The target is a DUF6970 domain-containing protein from Bacteroidota, and the sequence used may be just one domain of it. Its site spans a helical stretch, neighbouring strands and several loops. The binder is an antibody Fv, numbered sequentially along each chain.

Target sequence: MKRYIILIIGLSIVYISSCQKLNIEKGTPKCITSLIKDFDNSQNCMDSVNVKKYSFQGKIVYVFNPGICGADMTSEVVDYNCNSLGFLGGISGNTIINCEDFSHAKFESVTWEKK

Starting design: VH: QVQLQQPGAELVKPGASVKLSCKASGYDIAVYFMNWVKQRPGQGLEWIGNIRAYSGDINYNERFKSKATLTVDTSSSTAYMQLSSLTSDDSAVYYCARSAIGVGGLAYWGQGTLVTVSA VL: EIVMTQAAPSVPVTPGESVSISCRSSKSVVDSDGVNWLYWFLQRPGQSPQLLIYRVSNRYSGVPDRFSGSGSGTAFTLRISRVEAEDVGVYYCLQGLEYPYTFGAGTKLELK

Backbone model:
Amino acid sequence: MKRYIILIIGLSIVYISSCQKLNIEKGTPKCITSLIKDFDNSQNCMDSVNVKKYSFQGKIVYVFNPGICGADMTSEVVDYNCNSLGFLGGISGNTIINCEDFSHAKFESVTWEKK
Amino acid sequence: QVQLQQPGAELVKPGASVKLSCKASGYDIAVYFMNWVKQRPGQGLEWIGNIRAYSGDINYNERFKSKATLTVDTSSSTAYMQLSSLTSDDSAVYYCARSAIGVGGLAYWGQGTLVTVSA
Amino acid sequence: EIVMTQAAPSVPVTPGESVSISCRSSKSVVDSDGVNWLYWFLQRPGQSPQLLIYRVSNRYSGVPDRFSGSGSGTAFTLRISRVEAEDVGVYYCLQGLEYPYTFGAGTKLELK
Repeated sequence: MKRYIILIIGLSIVYISSCQKLNIEKGTPKCITSLIKDFDNSQNCMDSVNVKKYSFQGKIVYVFNPGICGADMTSEVVDYNCNSLGFLGGISGNTIINCEDFSHAKFESVTWEKK
Repeated sequence: QVQLQQPGAELVKPGASVKLSCKASGYDIAVYFMNWVKQRPGQGLEWIGNIRAYSGDINYNERFKSKATLTVDTSSSTAYMQLSSLTSDDSAVYYCARSAIGVGGLAYWGQGTLVTVSA
Repeated sequence: EIVMTQAAPSVPVTPGESVSISCRSSKSVVDSDGVNWLYWFLQRPGQSPQLLIYRVSNRYSGVPDRFSGSGSGTAFTLRISRVEAEDVGVYYCLQGLEYPYTFGAGTKLELK
């Protein structure tokens, strides 16, 4: 990104940068990458904000964790095609996604983590 | 920064059609449902329907199914709602709105387009 | 379709007071996974609606902590502590459990 140029007579300094490249795991579906970019921009919390990949009910799913800066936070579970499958946590402490306890899911990897 | 830009007003004649636009910036328009909401002057909010280009899903409130047609042009990052066979009952502000991941509701709203149907 | 009822069309309030706004649904807004699909919005005069509370009790980004939500199933409450002049407007509840999504008729918060 080009931010601005400060010119002094006889000298030009061009400074561009935002190197805000998201460190997203290779092979992540494009729609998930798009959601992660939007998620990163919408989260003010910097503590434990991430997206994790799981195998669940024979499919790859992604859990969007909003971090620990607030009370009663909820995580959204999204499939490979970016369909919402539901939410975990909150005041009720929900653990059920598509009629099955998400504790049965197999953790695969950290797709992205906010730093 | 997510923004949804709508024209301020449209003046149309009874019996005509109008195509309202909602230009999205700051995100990939295809991956979220775009919702449309009607508000008659001095009255409440009424959900019209939504569309998501990535999946091809379109959902209509039955009350608007013969009135509204929802489309998305991903190349221009613009969602459209066409309203047909306009009557005075269609005079209202029409909003577009998008959910947010982890939230699910209608987190981002356009400024609305005032449609006035007048002879 | 789920009917959302806000029994009070308006509530007069003095700045600094606390107020509660009620919303009831004609059937449970809880999905099969236990999630309550209930949202609160504020529409200030001349503005678009803005999201305040999502899924009953979660404050949306930038919403002051004097706003809180509670309830479950079919009965929900938005509470505003220490009301400020900027809180004037119409408050709407919305169910997002099933199509068509439906709003309550709104409750107007007015300064005395």

Every structure and outcome here comes from computational prediction, and none is a laboratory measurement. At the start, the heavy chain covers the target helix around L35 and D38 and the loop around C82, while the light chain meets target T74, F87 and the loop from I96 to C99. Each variant is built on the baseline, the best design up to that point.

## Heavy-chain A100K

Heavy-chain A100K improves predicted affinity for the target. The alanine, in CDR-H3, has no consistent contact, while the lysine just reaches target S42 and E76. A positive charge near E76 may help, though such faint contacts leave the cause uncertain. This variant becomes the baseline.

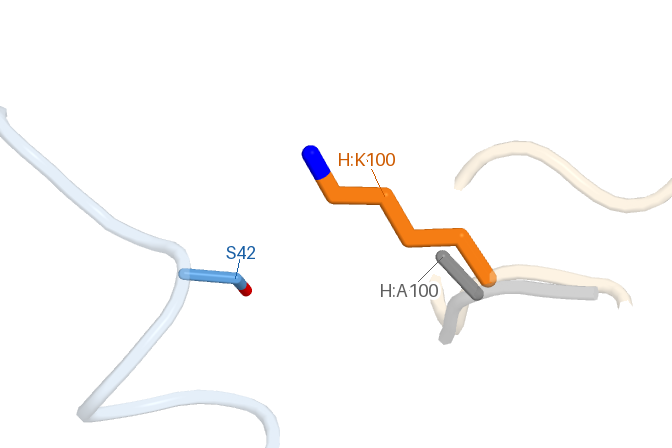
Heavy-chain A100K beside target S42, with the old side chain gray, the new one orange and target residues blue. These views use one predicted model apiece and draw its polar contacts as dashes; the text counts only contacts that most of the models share.

## Heavy-chain Y54L and light-chain S57T

If heavy-chain Y54L and light-chain S57T go in, the baseline is predicted to remain by far the better binder. Heavy-chain Y54, in CDR-H2, rests against target C31 and N81, and light-chain S57, in CDR-L2, grazes target I91. The variant has no reliable pose. Leucine may be a poor substitute for the flat ring, but the two effects cannot be separated.

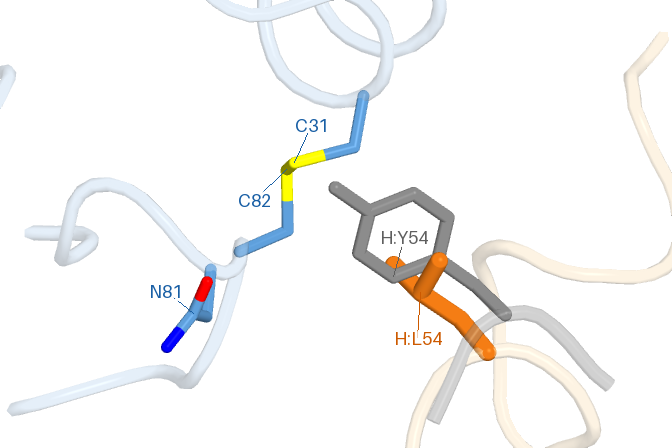
Heavy-chain Y54L with target C31, N81 and C82.

## Heavy-chain Y54G and V103T

Heavy-chain Y54G with V103T greatly weakens predicted binding. Glycine removes the side chain that covers target C31 and N81, and threonine adds a hydroxyl where CDR-H3 lightly meets target E76 and F87. Either could cost nonpolar contact, but the complex is too uncertain to show new interactions.

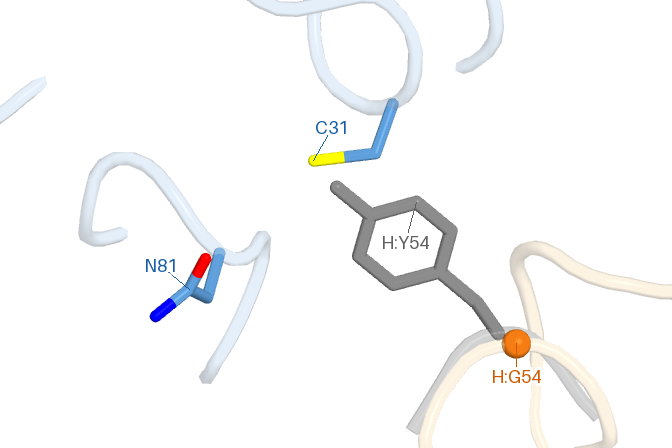
Heavy-chain Y54G overlaid on the baseline pose, near target C31 and N81.

## Heavy-chain Y27L and I101R

It seems that heavy-chain Y27L and I101R leave predicted affinity far lower. Y27, in CDR-H1, only brushes target D38, whereas I101, in CDR-H3, sits against target F39, F64 and E76. No dependable pose emerges. Despite the nearby glutamate, a long, charged arginine probably suits this aromatic patch poorly, though Y27L may contribute.

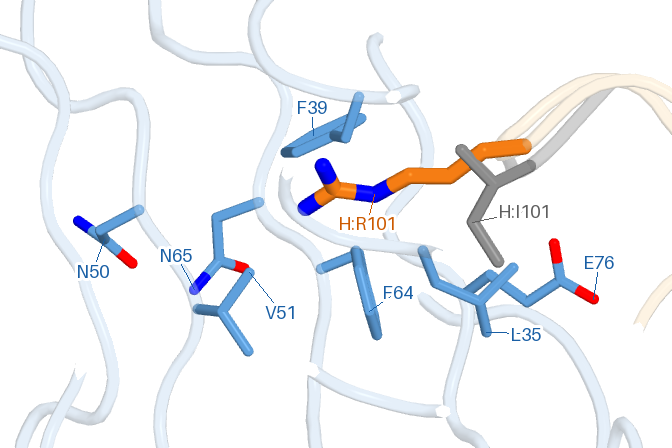
Heavy-chain I101R overlaid on the baseline pose, among target L35, F39, F64 and E76.

## Heavy-chain Y54R

Heavy-chain Y54R sharply reduces predicted affinity, and the variant cannot be placed with confidence. As the only replacement, it shows that this position matters. The likely reason is that a flexible, charged side chain cannot reproduce the fit of the tyrosine ring against target C31 and N81.

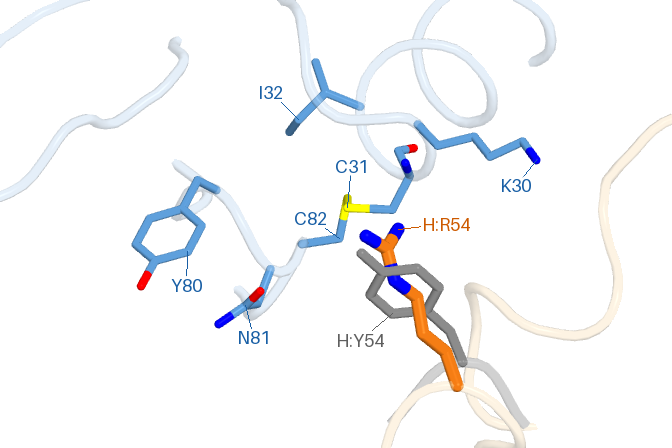
Heavy-chain Y54R overlaid on the baseline pose, near target K30, C31 and N81.

## Heavy-chain Y54I and light-chain D33I

With heavy-chain Y54I and light-chain D33I in place, the variant is expected to bind much less well than the baseline. Light-chain D33, in CDR-L1, lies along target I96, I97 and N98 and hydrogen-bonds to the backbone of N98 and C99. An isoleucine side chain cannot form those bonds, and the ring against target C31 is also gone. Either loss could explain why no trustworthy pose results.

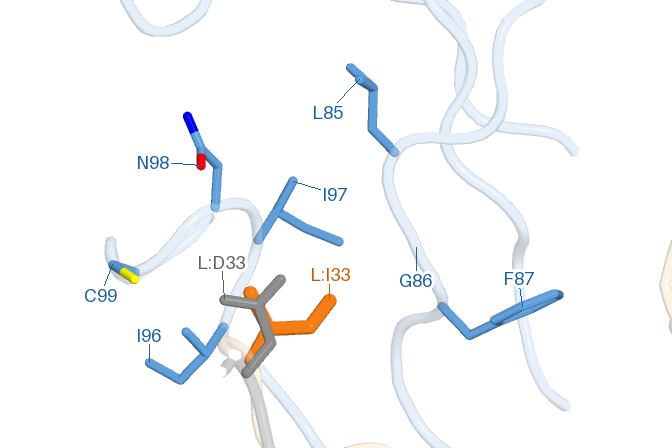
Light-chain D33I overlaid on the baseline pose, beside target I96, I97, N98 and C99.

## Heavy-chain I101V and light-chain Y54K

Heavy-chain I101V with light-chain Y54K makes modelled binding far weaker, with no clear pose. Valine is one carbon smaller than isoleucine and may fall short of target F39 and F64. Light-chain Y54, a framework residue, only skims target T74, but lysine there could disturb the support for nearby loops. Neither explanation is tested alone.

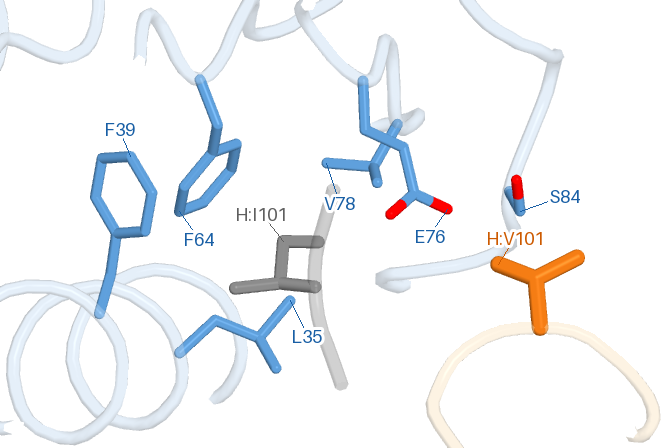
Heavy-chain I101V overlaid on the baseline pose, near target L35, F39, F64 and E76.

## Heavy-chain Y32Q and Y108F

Heavy-chain Y32Q and Y108F appear to leave predicted affinity higher. In CDR-H1, glutamine keeps the tyrosine's hydrogen bond to target D38 but gives up its packing against L35 and D38. Heavy-chain I101 now covers those residues and leaves target E76, and heavy-chain G26 gains a backbone hydrogen bond to target N41.

In CDR-H3, F108 loses the tyrosine's faint contact with target S42. The smaller residue at 32 may let I101 settle against the helix, although the gain belongs to the pair. Both replacements enter the baseline.

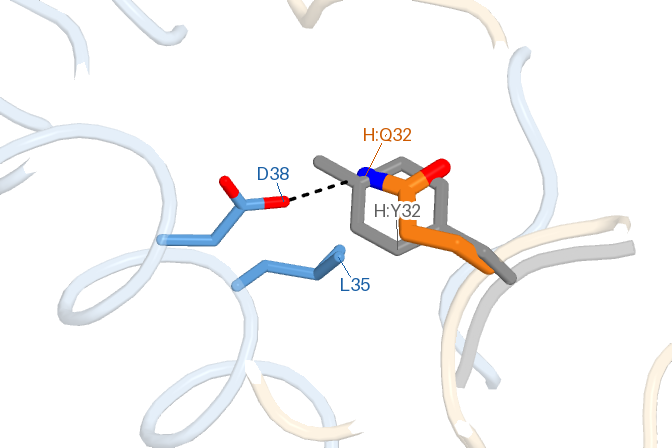
Heavy-chain Y32Q with target L35 and D38.

## Heavy-chain Y27M and light-chain D33Y

Heavy-chain Y27M with light-chain D33Y lowers predicted affinity by a large margin. Heavy-chain Y27 packs against target D38 in this baseline, and methionine hardly reaches it. Light-chain Y33 still meets target I97 and N98, but loses I96 and the hydrogen bonds to the loop backbone.

Heavy-chain Q32 and I101 also let go of target D38, gaining contact with L35 and E76 respectively. A new hydrogen bond from heavy-chain R52 to the target N81 backbone apparently cannot offset the losses.

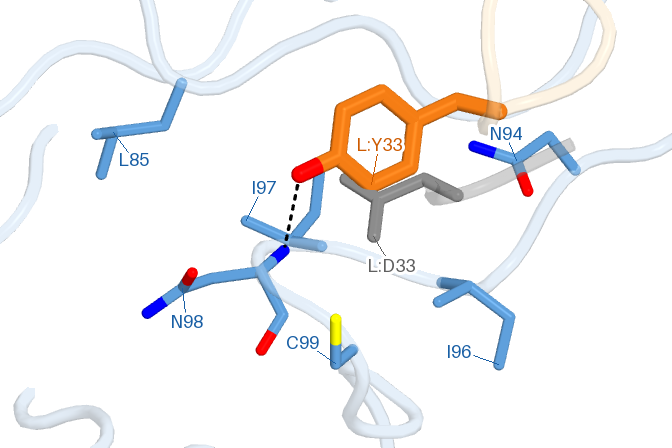
Light-chain D33Y beside target I96, I97, N98 and C99.

## Heavy-chain I101S and V103T

If heavy-chain I101S and V103T are adopted, the baseline is predicted to bind far better than the variant, whose pose is unresolved. I101 now nestles among target L35, D38, F39 and F64, and a small, polar serine would probably leave that largely hydrophobic space unfilled. V103 makes only marginal contact with target F87, but its replacement may share responsibility.

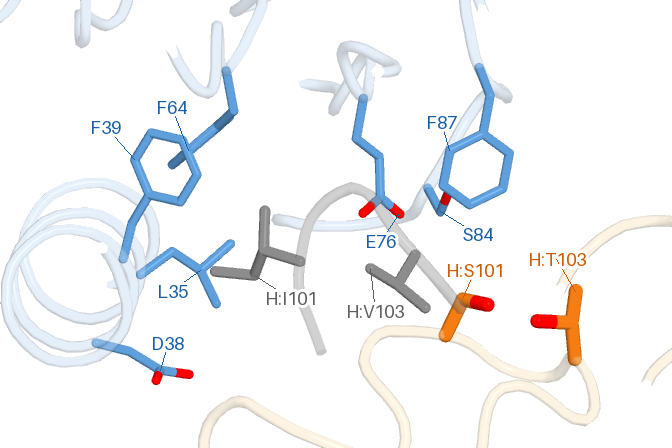
Heavy-chain I101S and V103T overlaid on the baseline pose, near target L35, F39, F64 and F87.

## Heavy-chain Y27L and G104L

Heavy-chain Y27L with G104L greatly weakens computed binding. In CDR-H3, L104 packs against target E76 and F87, where glycine merely grazes F87, but heavy-chain G102 loses its backbone hydrogen bond to target T74. The added bulk may displace the loop.

L27 retains little contact with target D38, and heavy-chain Q32, I101 and R52 rearrange as in the Y27M variant. The repetition suggests that the ring at 27 helps organize the contacts around D38.

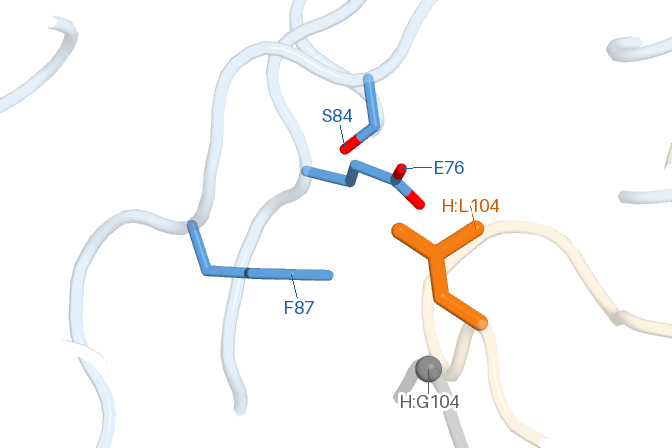
Heavy-chain G104L with target E76, S84 and F87.

## Heavy-chain S99P and light-chain S57A

It seems that heavy-chain S99P and light-chain S57A leave predicted affinity much higher. Neither serine nor proline at heavy-chain 99 contacts the target consistently, and light-chain A57 brushes target I91 as the serine does. Elsewhere, light-chain Y54 gains packing against target T74.

These contacts do little to explain so large a gain. Proline may hold CDR-H3 in a suitable shape, but its effect is not isolated. Both replacements join the baseline.

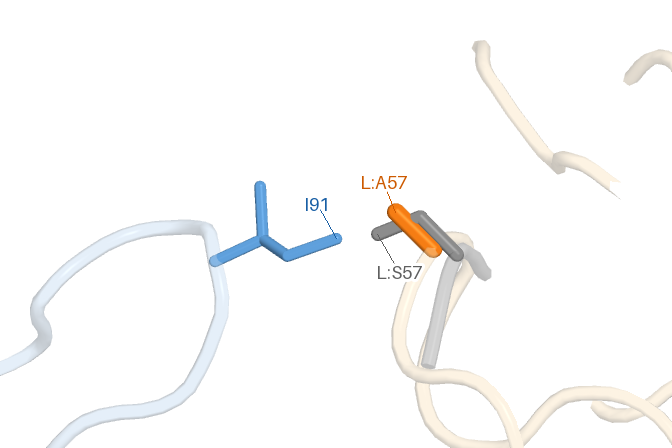
Light-chain S57A beside target I91.

## Heavy-chain Y54R on the updated baseline

Heavy-chain Y54R, tested in this new context, again reduces predicted affinity sharply and gives no reliable pose. The tyrosine now rests only on target C31, yet still seems important. A short contact list is evidently no guarantee that a residue can be replaced.

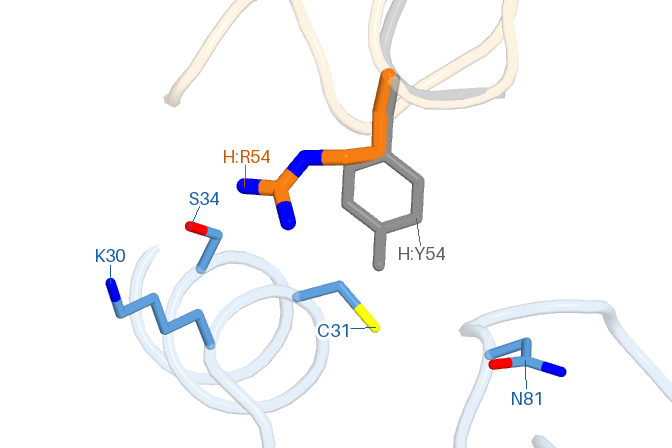
Heavy-chain Y54R overlaid on the baseline pose, near target K30, C31, S34 and N81.

## Heavy-chain R98K

If heavy-chain R98K goes in, the baseline remains the better predicted binder. Both residues form a salt bridge from CDR-H3 to target D38, and heavy-chain Q32 even gains contact with target L35, so the contacts do not explain the decline. Arginine's broad, planar charged group may hold the carboxylate in a better geometry.

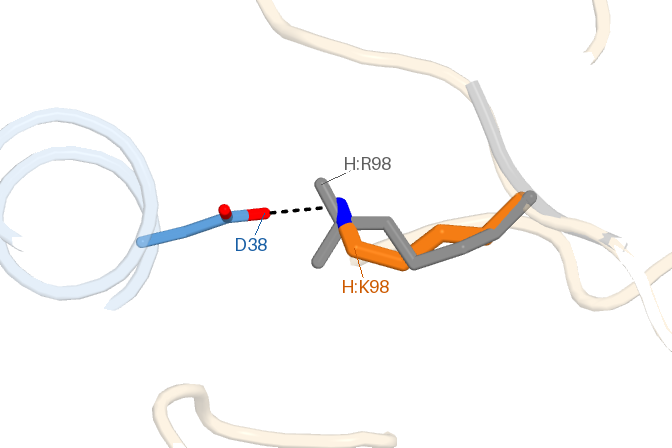
Heavy-chain R98K with target D38.

## Light-chain D33S and A57L

Light-chain D33S with A57L weakens predicted binding. Serine keeps a hydrogen bond to the target N98 backbone, but loses the bond to C99 and the packing along I96 to N98. L57 presses more fully against target I91, and packing on target T74 passes from light-chain Y54 to R55. The looser hold on the loop plausibly outweighs the added hydrophobic contact, though leucine could itself be unfavourable.

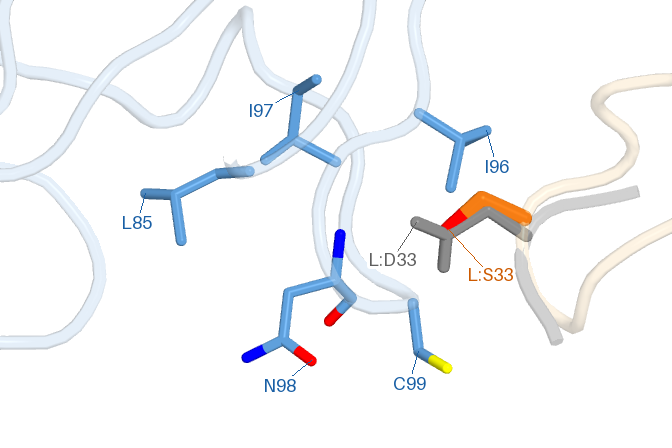
Light-chain D33S beside target I96, I97, N98 and C99.

## The resulting design

The best design carries heavy-chain Y32Q, S99P, A100K and Y108F with light-chain S57A. It is predicted to bind far better than the starting design, with a confidently modelled interface. Here heavy-chain K100 and F108 both lie against target S42, and K100 also hydrogen-bonds to its backbone.

Final design: VH: QVQLQQPGAELVKPGASVKLSCKASGYDIAVQFMNWVKQRPGQGLEWIGNIRAYSGDINYNERFKSKATLTVDTSSSTAYMQLSSLTSDDSAVYYCARPKIGVGGLAFWGQGTLVTVSA VL: EIVMTQAAPSVPVTPGESVSISCRSSKSVVDSDGVNWLYWFLQRPGQSPQLLIYRVANRYSGVPDRFSGSGSGTAFTLRISRVEAEDVGVYYCLQGLEYPYTFGAGTKLELK

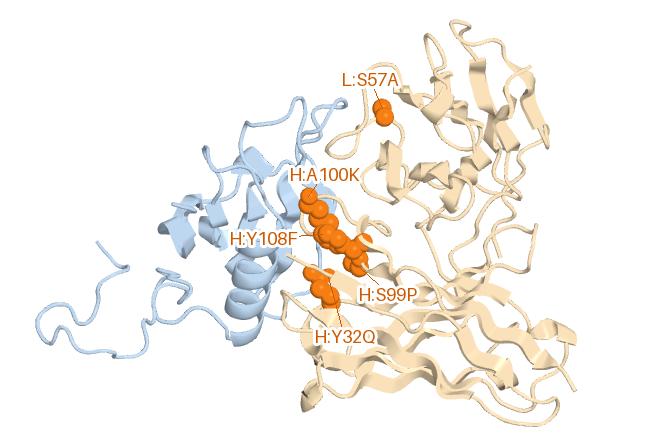
The whole final complex, with the target pale blue, the binder pale orange and side chains that differ from the start as orange spheres.

## What the target wants

On the helical side, the predictions favor surrounding target D38 with arginine at heavy-chain 98, a hydrogen-bonding glutamine at 32 and a tyrosine ring at 27. They favor isoleucine at heavy-chain 101 against target L35, F39 and F64, and tyrosine at heavy-chain 54 against target C31. In CDR-H3, the favored combination is proline at 99, lysine at 100 and glycine at 104.

On the light-chain side, they favor aspartate at 33 to bond with the target N98 and C99 backbone, with alanine at 57 beside target I91. Light-chain W37 and R55 against target F87, and heavy-chain R52 at target C82 and N83, persist but are untested.

The clearest replacements to avoid are heavy-chain Y54R and R98K, each predicted to weaken binding on its own. Evidence from paired replacements also argues against other non-aromatic residues at heavy-chain 27 or 54, smaller or charged residues at 101, bulk at 104 and loss of light-chain D33.